Student: The target is Protein C10 from Chironomini.

Target sequence: MSHSINLETTRSILIDILKAITLPENSKRINDAKSASGKETIKFFQNVFPIVMEIQMQVVTKYGFAGREGLVLYEQLVREFENTDQEIARLREQIRQNYLPPMSSGSSPDILI

Starting nanobody, numbered sequentially along the chain: QVQLVETGGGLVQPGGSLRLSCTASGFTLSYFINTWYRQAPGKQRELVAVIESDRDRTNYTDSVRGRFTISRDNTKNMVYLQMNSLKPEDTAVYYCNVLGLNSWGQGTQVTVSS

The two are predicted to dock like this:
């Protein structure tokens, strides 16, 4: 409840998350989970998403957002900046691309109807 | 603080319908990917339905597709699971959750029996 972040800190956290996702050991974990999910969209949500959430949790803990409840609070705070700042929205979309299944048109963004 | 409460379970005959409700407190549901899971006795908890955070796109496990519908009411901070054409195989405790979060409520029992 007492957590508060500003725009510059939010940007730094998002960049740190992207760096963590792209570390070789984390990228391997994510890719292995994607391969294990095969063609089933529901298994993608079961297998891949928790790994990326764990990585995000490790990063946000360094900024005072402890545990899974801390990640929930972080996501709510960041969403407010995402609604008003184009760079934060772009960084958030880059992160989502690592754990959401592709749309029906492949690499299309979620913003299409 | 962060809490999800499931309601709406009960006993129903095969072919019947139930609507489950999930009320969130302490956070905004629509910011997260919302889910329904179920756990039958002696089985692992399985993901049944998903609704995505930024739009109302949904996904279902094959065994419930066409019979179950997940939906969200952002003004009430609630998620629903409409279950139609219920089968004995659907008997389980049903849980709502945010995807990737291991914080489970008590769930709501659904029993499909003649």
């Amino acid at each position: 409840m007492s957590h508060s972040i500003n725009l510059e800190t939010t940007r730094s956290i998002l960049i740190d998350i992207l760096k963590a996702i792209t570390l070789p050991e984390n990228s391997k974990r994510i890719n292995d989970a994607k391969s294990a999910s095969g063609k089933e969209t529901i298994k993608f949500f079961q297998n891949v998403f928790p790994i990326v959430m764990e990585i995000q949790m490790q990063v946000v803990t360094k900024y005072g957002f402890a545990g899974r409840e801390g990640l929930v609070l972080y996501e709510q705070l960041v969403r407010e900046f995402e609604n008003t700042d184009q760079e934060i929205a772009r960084l958030r979309e880059q992160i989502r691309q690592n754990y959401l299944p592709p749309m029906s048109s492949g690499s299309s963004p979620d913003i299409l109807i | 603080q962060v809490q999800l409460v499931e309601t709406g379970g009960g006993l129903v005959q095969p072919g019947g319908s139930l609507r489950l409700s999930c009320t969130a407190s302490g956070f905004t549901l629509s910011y997260f990917i919302n889910t329904w899971y179920r756990q039958a006795p002696g089985k692992q908890r399985e993901l049944v339905a998903v609704i995505e955070s930024d739009r109302d796109r949904t996904n279902y496990t094959d065994s419930v597709r066409g019979r179950f519908t997940i939906s969200r009411d952002n003004t009430k901070n609630m998620v629903y699971l409409q279950m139609n054409s219920l089968k004995p195989e659907d008997t389980a405790v049903y849980y709502c959750n945010v995807l990737g979060l291991n914080s489970w409520g008590q769930g709501t029992q659904v029993t499909v029996s003649s």

Tutor: All structures and binding outcomes here are computed predictions, with no measurement to confirm them.

Student: What does Y31T/I33V/L99V do to the binder?

Tutor: Predicted affinity decreases sharply. Binder Y31 lies against target Q76 and R79 and hydrogen-bonds to E80, while binder I33 and L99 cover target F45 and F49. Shrinking all three probably sacrifices buried surface, but the variant cannot be placed reliably, so its contacts are unknown.

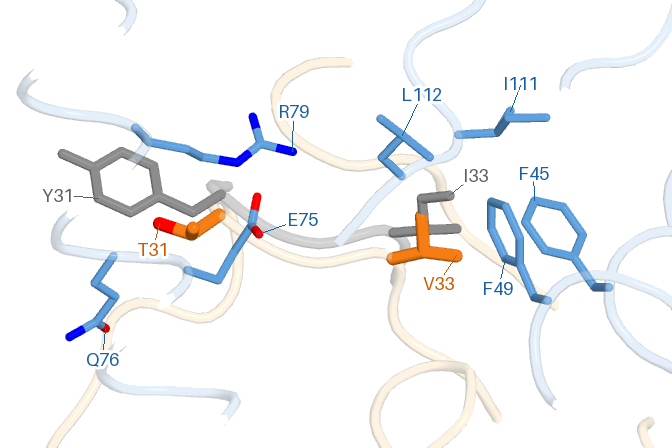
Y31T and I33V near target F45, F49, Q76 and R79, with old side chains gray, new ones orange and target residues blue. These views use one predicted model apiece and draw its polar contacts as dashes; the text counts only contacts that most of the models share.

Student: What about Y31W/F32Y/D54E on the starting design?

Tutor: It ranks worse. Binder E54 keeps the salt bridge to target R79, but W31 loses the hydrogen bonds that tyrosine makes to target R79 and E80. Binder Y32 also leaves target V72 and Q76. Either loss could contribute.

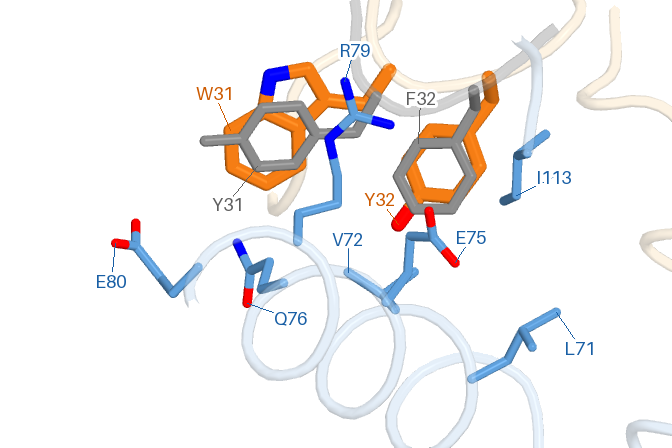
Y31W and F32Y beside target V72, E75, Q76, R79 and E80.

Student: And F32L/G100A?

Tutor: Predicted affinity is about the same, so the starting design stays. As the binder shifts, its smaller L32 retains only target V72, while its A100 meets target F49 and P50. Gains and losses may cancel.

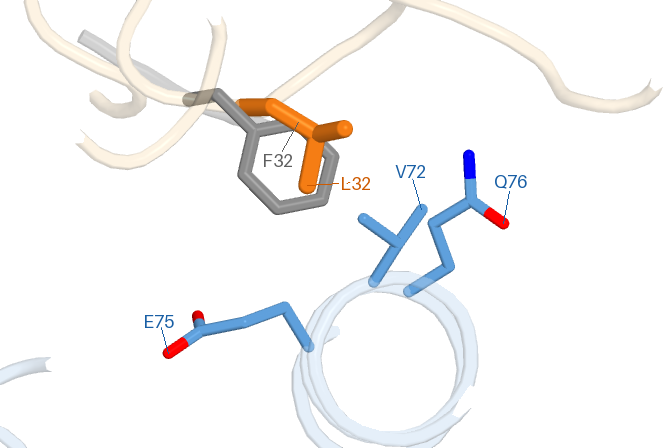
F32L with target V72, E75 and Q76.

Student: How does G26L/F32V/G100K fare?

Tutor: It is expected to hurt badly. The binder gives up a ring that rests on target V72, E75 and Q76, along with two glycines that may let its loops bend. No dependable bound structure emerges to show which matters.

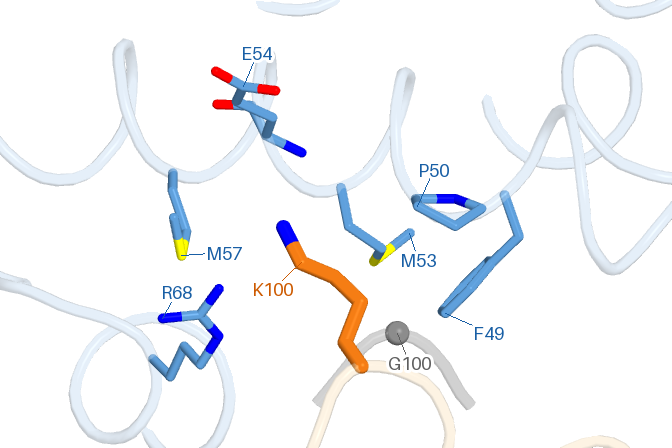
G100K near target F49, P50, M53, E54 and R68.

Student: What happens with E52W/S53W?

Tutor: It ranks about level and is not kept. Binder position 52 extends from target F45 to P101 and M103, and binder W53 reaches target R79, R96 and L100. Lost packing elsewhere, on target F49 and I42, may offset that added surface.

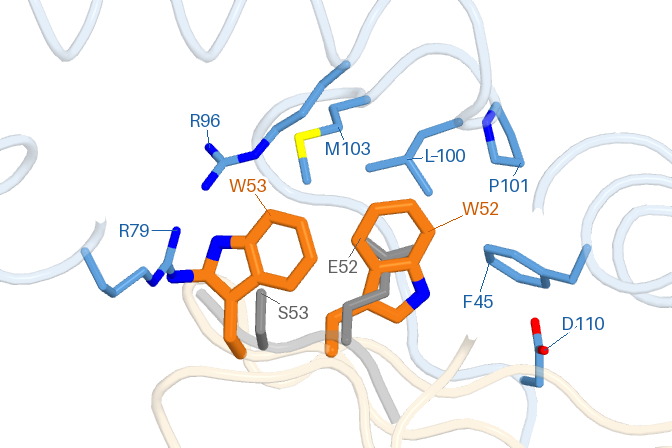
E52W and S53W among target F45, R79, R96, L100 and P101.

Student: And F32W/I33D?

Tutor: Predicted affinity increases, making this the best design so far. Binder position 33 trades hydrophobic contact with target F45 and F49 for a salt bridge to R96, while binder W32 stays on target V72 and E75. The binder resettles, and its S53 also hydrogen-bonds to target R96. Pairing that arginine's positive charge plausibly helps, though neither change is tested alone.

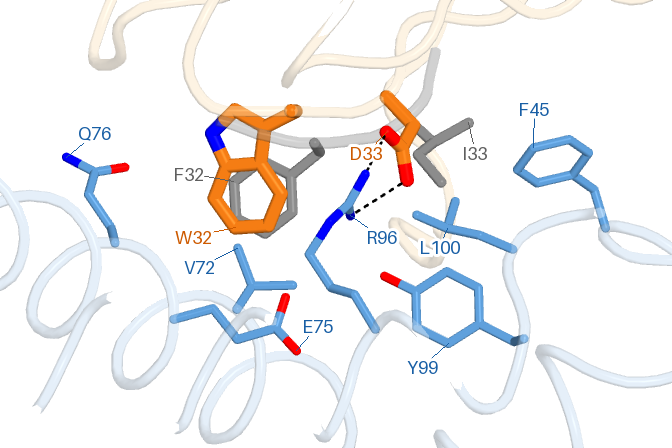
F32W and I33D with target F45, V72, E75 and R96.

Student: From there, what does Y31W/S53K/G100Y do?

Tutor: It brings a predicted loss. Binder K53 pairs with target E75 but sits near R79, R92 and R96, which probably repel it. Binder W31 again lacks the hydrogen bond to target E80, and binder Y100 meets target F49 in place of glycine's backbone bond to R68.

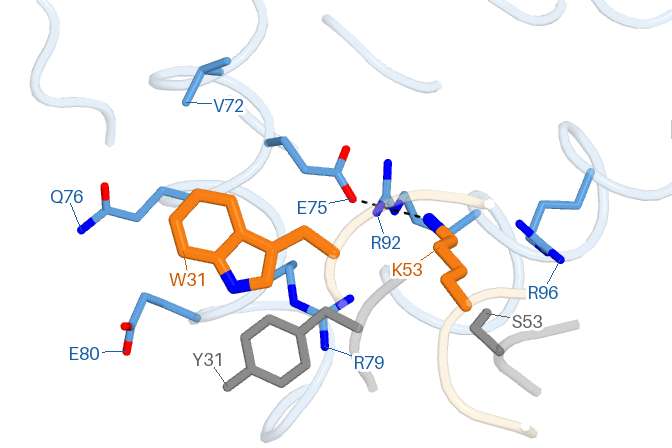
Y31W and S53K near target E75, R79, E80, R92 and R96.

Student: What about R57F alone?

Tutor: Predicted affinity is much lower. Binder R57 hydrogen-bonds to the backbone of target P101 and P102 and rests against M103. Phenylalanine cannot donate those bonds and only grazes M103, which likely explains the loss.

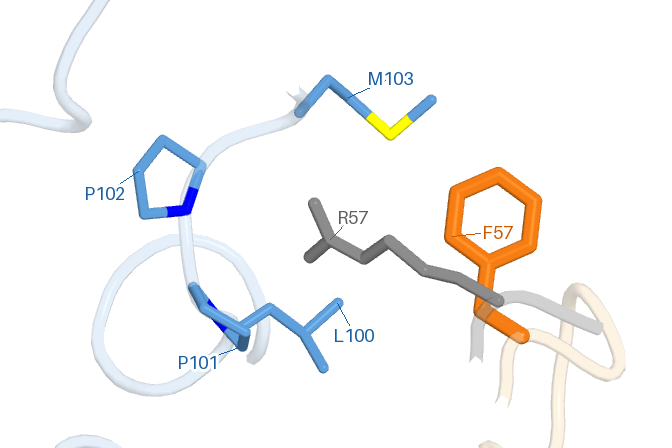
R57F beside target L100, P101, P102 and M103.

Student: How about L99T/L101Y?

Tutor: It is expected to make little difference and is not carried forward. Binder T99 gives up leucine's close fit against target F45 and F49, while binder position 101, previously peripheral, settles on target P50, M53 and E54. One may compensate for the other.

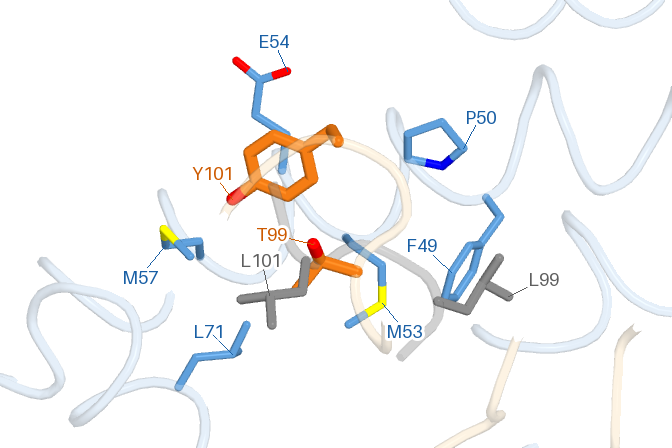
L99T and L101Y near target F49, P50, M53 and E54, with the old binder overlaid on the new pose.

Student: And D56M?

Tutor: The ranking hardly moves, so aspartate stays. Neither side chain holds a steady contact with the target, which fits that result.

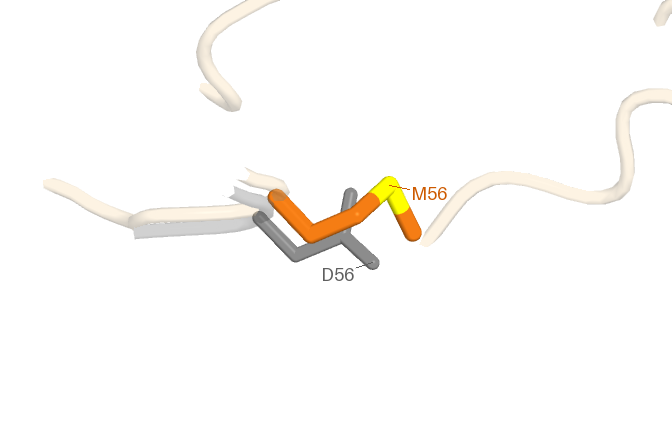
D56M, with no target residue close enough to draw.

Student: What does G100N do?

Tutor: It is expected to hurt. Binder G100 makes a backbone hydrogen bond to target R68, whereas asparagine finds no lasting partner in this variant. Binder S53 and R57 each lose a hydrogen bond too, suggesting that the disturbance spreads.

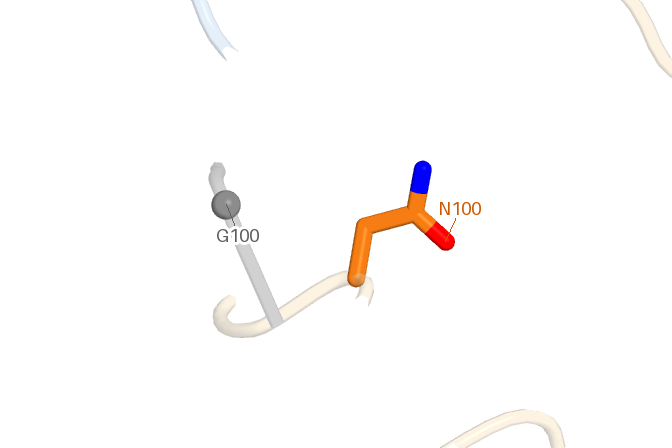
G100N, with the old binder overlaid on the new pose and no target residue close enough to draw.

Student: And R55Y/R57Y?

Tutor: That is a large predicted loss. The binder forfeits R55's salt bridge to target E93 and R57's bonds to the target backbone. Both tyrosines lie instead against the target's tail, around I113, apparently a poor substitute.

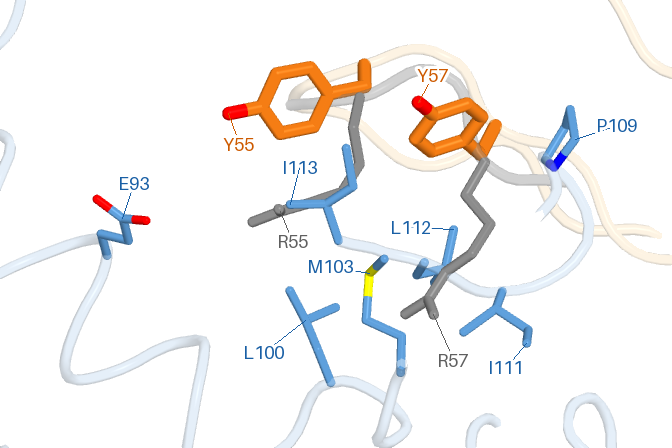
R55Y and R57Y with target E93, M103, P109, L112 and I113.

Student: What happens with W32F/G100N/L101F?

Tutor: It ranks better and becomes the best design so far. Binder F101 nestles against target M53, M57, R68 and L71, whereas leucine only brushes R68 and V72. Binder N100 now hydrogen-bonds to the backbone of target F45 and touches F49 and P50. The restored binder F32 keeps target V72 and E75. Since G100N alone ranks worse, its effect seems to depend on the accompanying changes, perhaps because the ring at 101 reseats the loop.

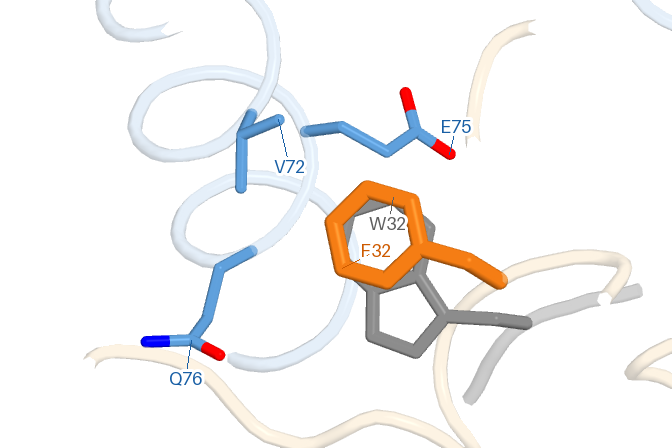
W32F beside target V72, E75 and Q76.

Student: On that design, how does D33L/F101K fare?

Tutor: Predicted affinity decreases steeply. Binder L33 touches target F45 and F49 but cannot pair with R96, and binder K101 leaves the largely hydrophobic patch around target M53. Both losses probably matter, though their shares cannot be separated.

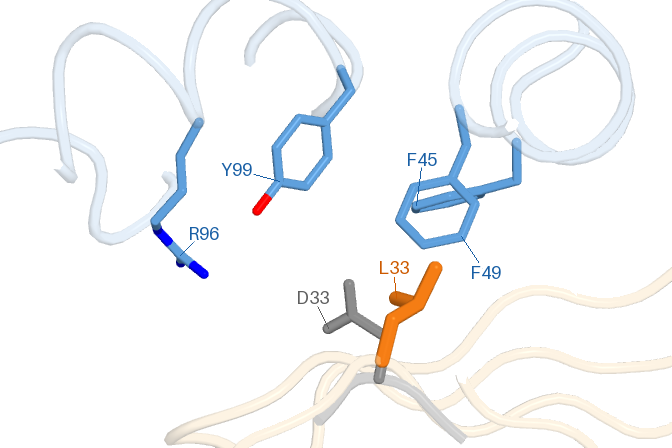
D33L with target F45, F49, R96 and Y99.

Student: What about E52F?

Tutor: Predicted affinity is higher, and this is now the best design so far. Binder E52 touches only target F45, while F52 spans target F45, L100 and P101. A ring likely suits this nonpolar surface better than a carboxylate, which is costly to remove from water.

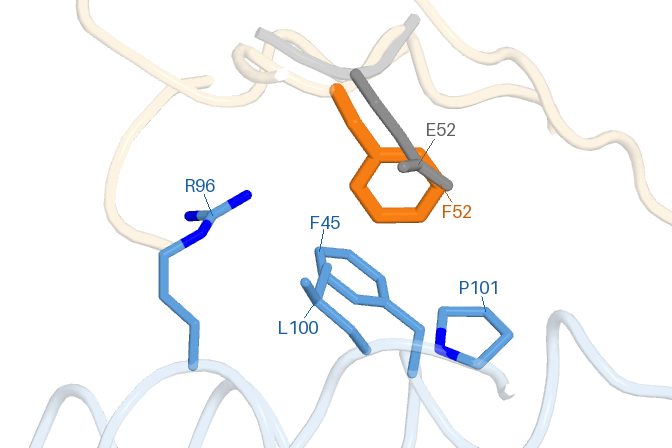
E52F among target F45, R96, L100 and P101.

Student: And T35S?

Tutor: It ranks about the same, so threonine stays. Serine lacks the methyl group and loses the contact with target F45, which appears to contribute little here.

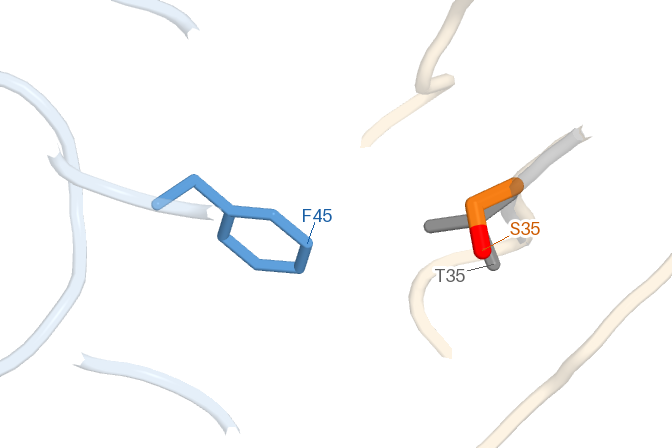
T35S beside target F45.

Student: What does S53T do?

Tutor: Predicted affinity is essentially unchanged, and serine is retained. Binder position 53 swaps a hydrogen bond to target R79 for packing against it, seemingly an even trade.

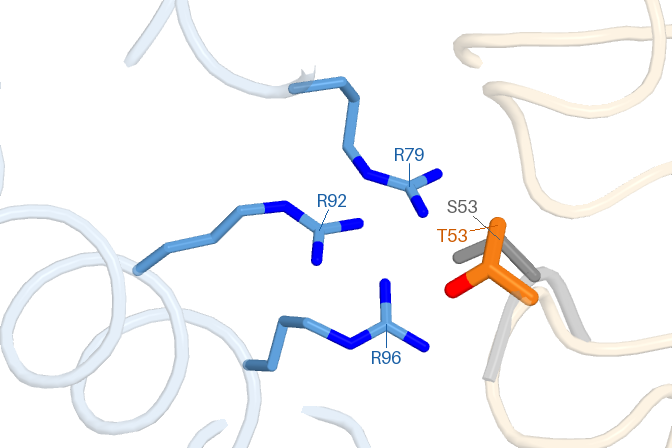
S53T near target R79, R92 and R96.

Student: Which design is best overall?

Tutor: The one carrying I33D/E52F/G100N/L101F, with predicted affinity far higher than at the start: QVQLVETGGGLVQPGGSLRLSCTASGFTLSYFDNTWYRQAPGKQRELVAVIFSDRDRTNYTDSVRGRFTISRDNTKNMVYLQMNSLKPEDTAVYYCNVLNFNSWGQGTQVTVSS

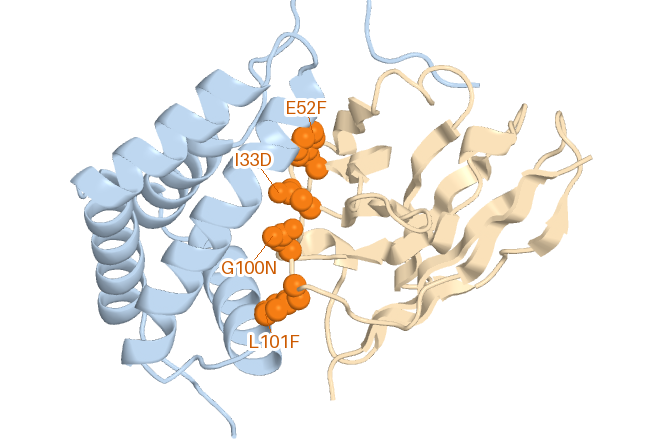
The whole final complex, with the target pale blue, the binder pale orange and side chains that differ from the start as orange spheres.

Student: So what does this target want from a binder?

Tutor: The predictions favor rings on its hydrophobic patches: binder F52 on target F45, L100 and P101, and binder F101 on target M57 and L71, accompanied by binder N100 against target F49 and P50. They also favor an acid at binder position 33, facing target R96. Of these, only F52 shows a predicted gain in isolation. Along the target helix from V72 to E80, they favor keeping binder Y31, with phenylalanine or tryptophan at 32. Binder positions 35, 53 and 56 tolerate some variation.

They disfavor an aromatic replacement for binder R57, although its backbone bonds are not among the final contacts. Judging from combined changes, they also disfavor tryptophan at binder position 31, shrinking 31, 33 and 99 together, and placing lysine beside the target's arginine cluster or on its hydrophobic patches.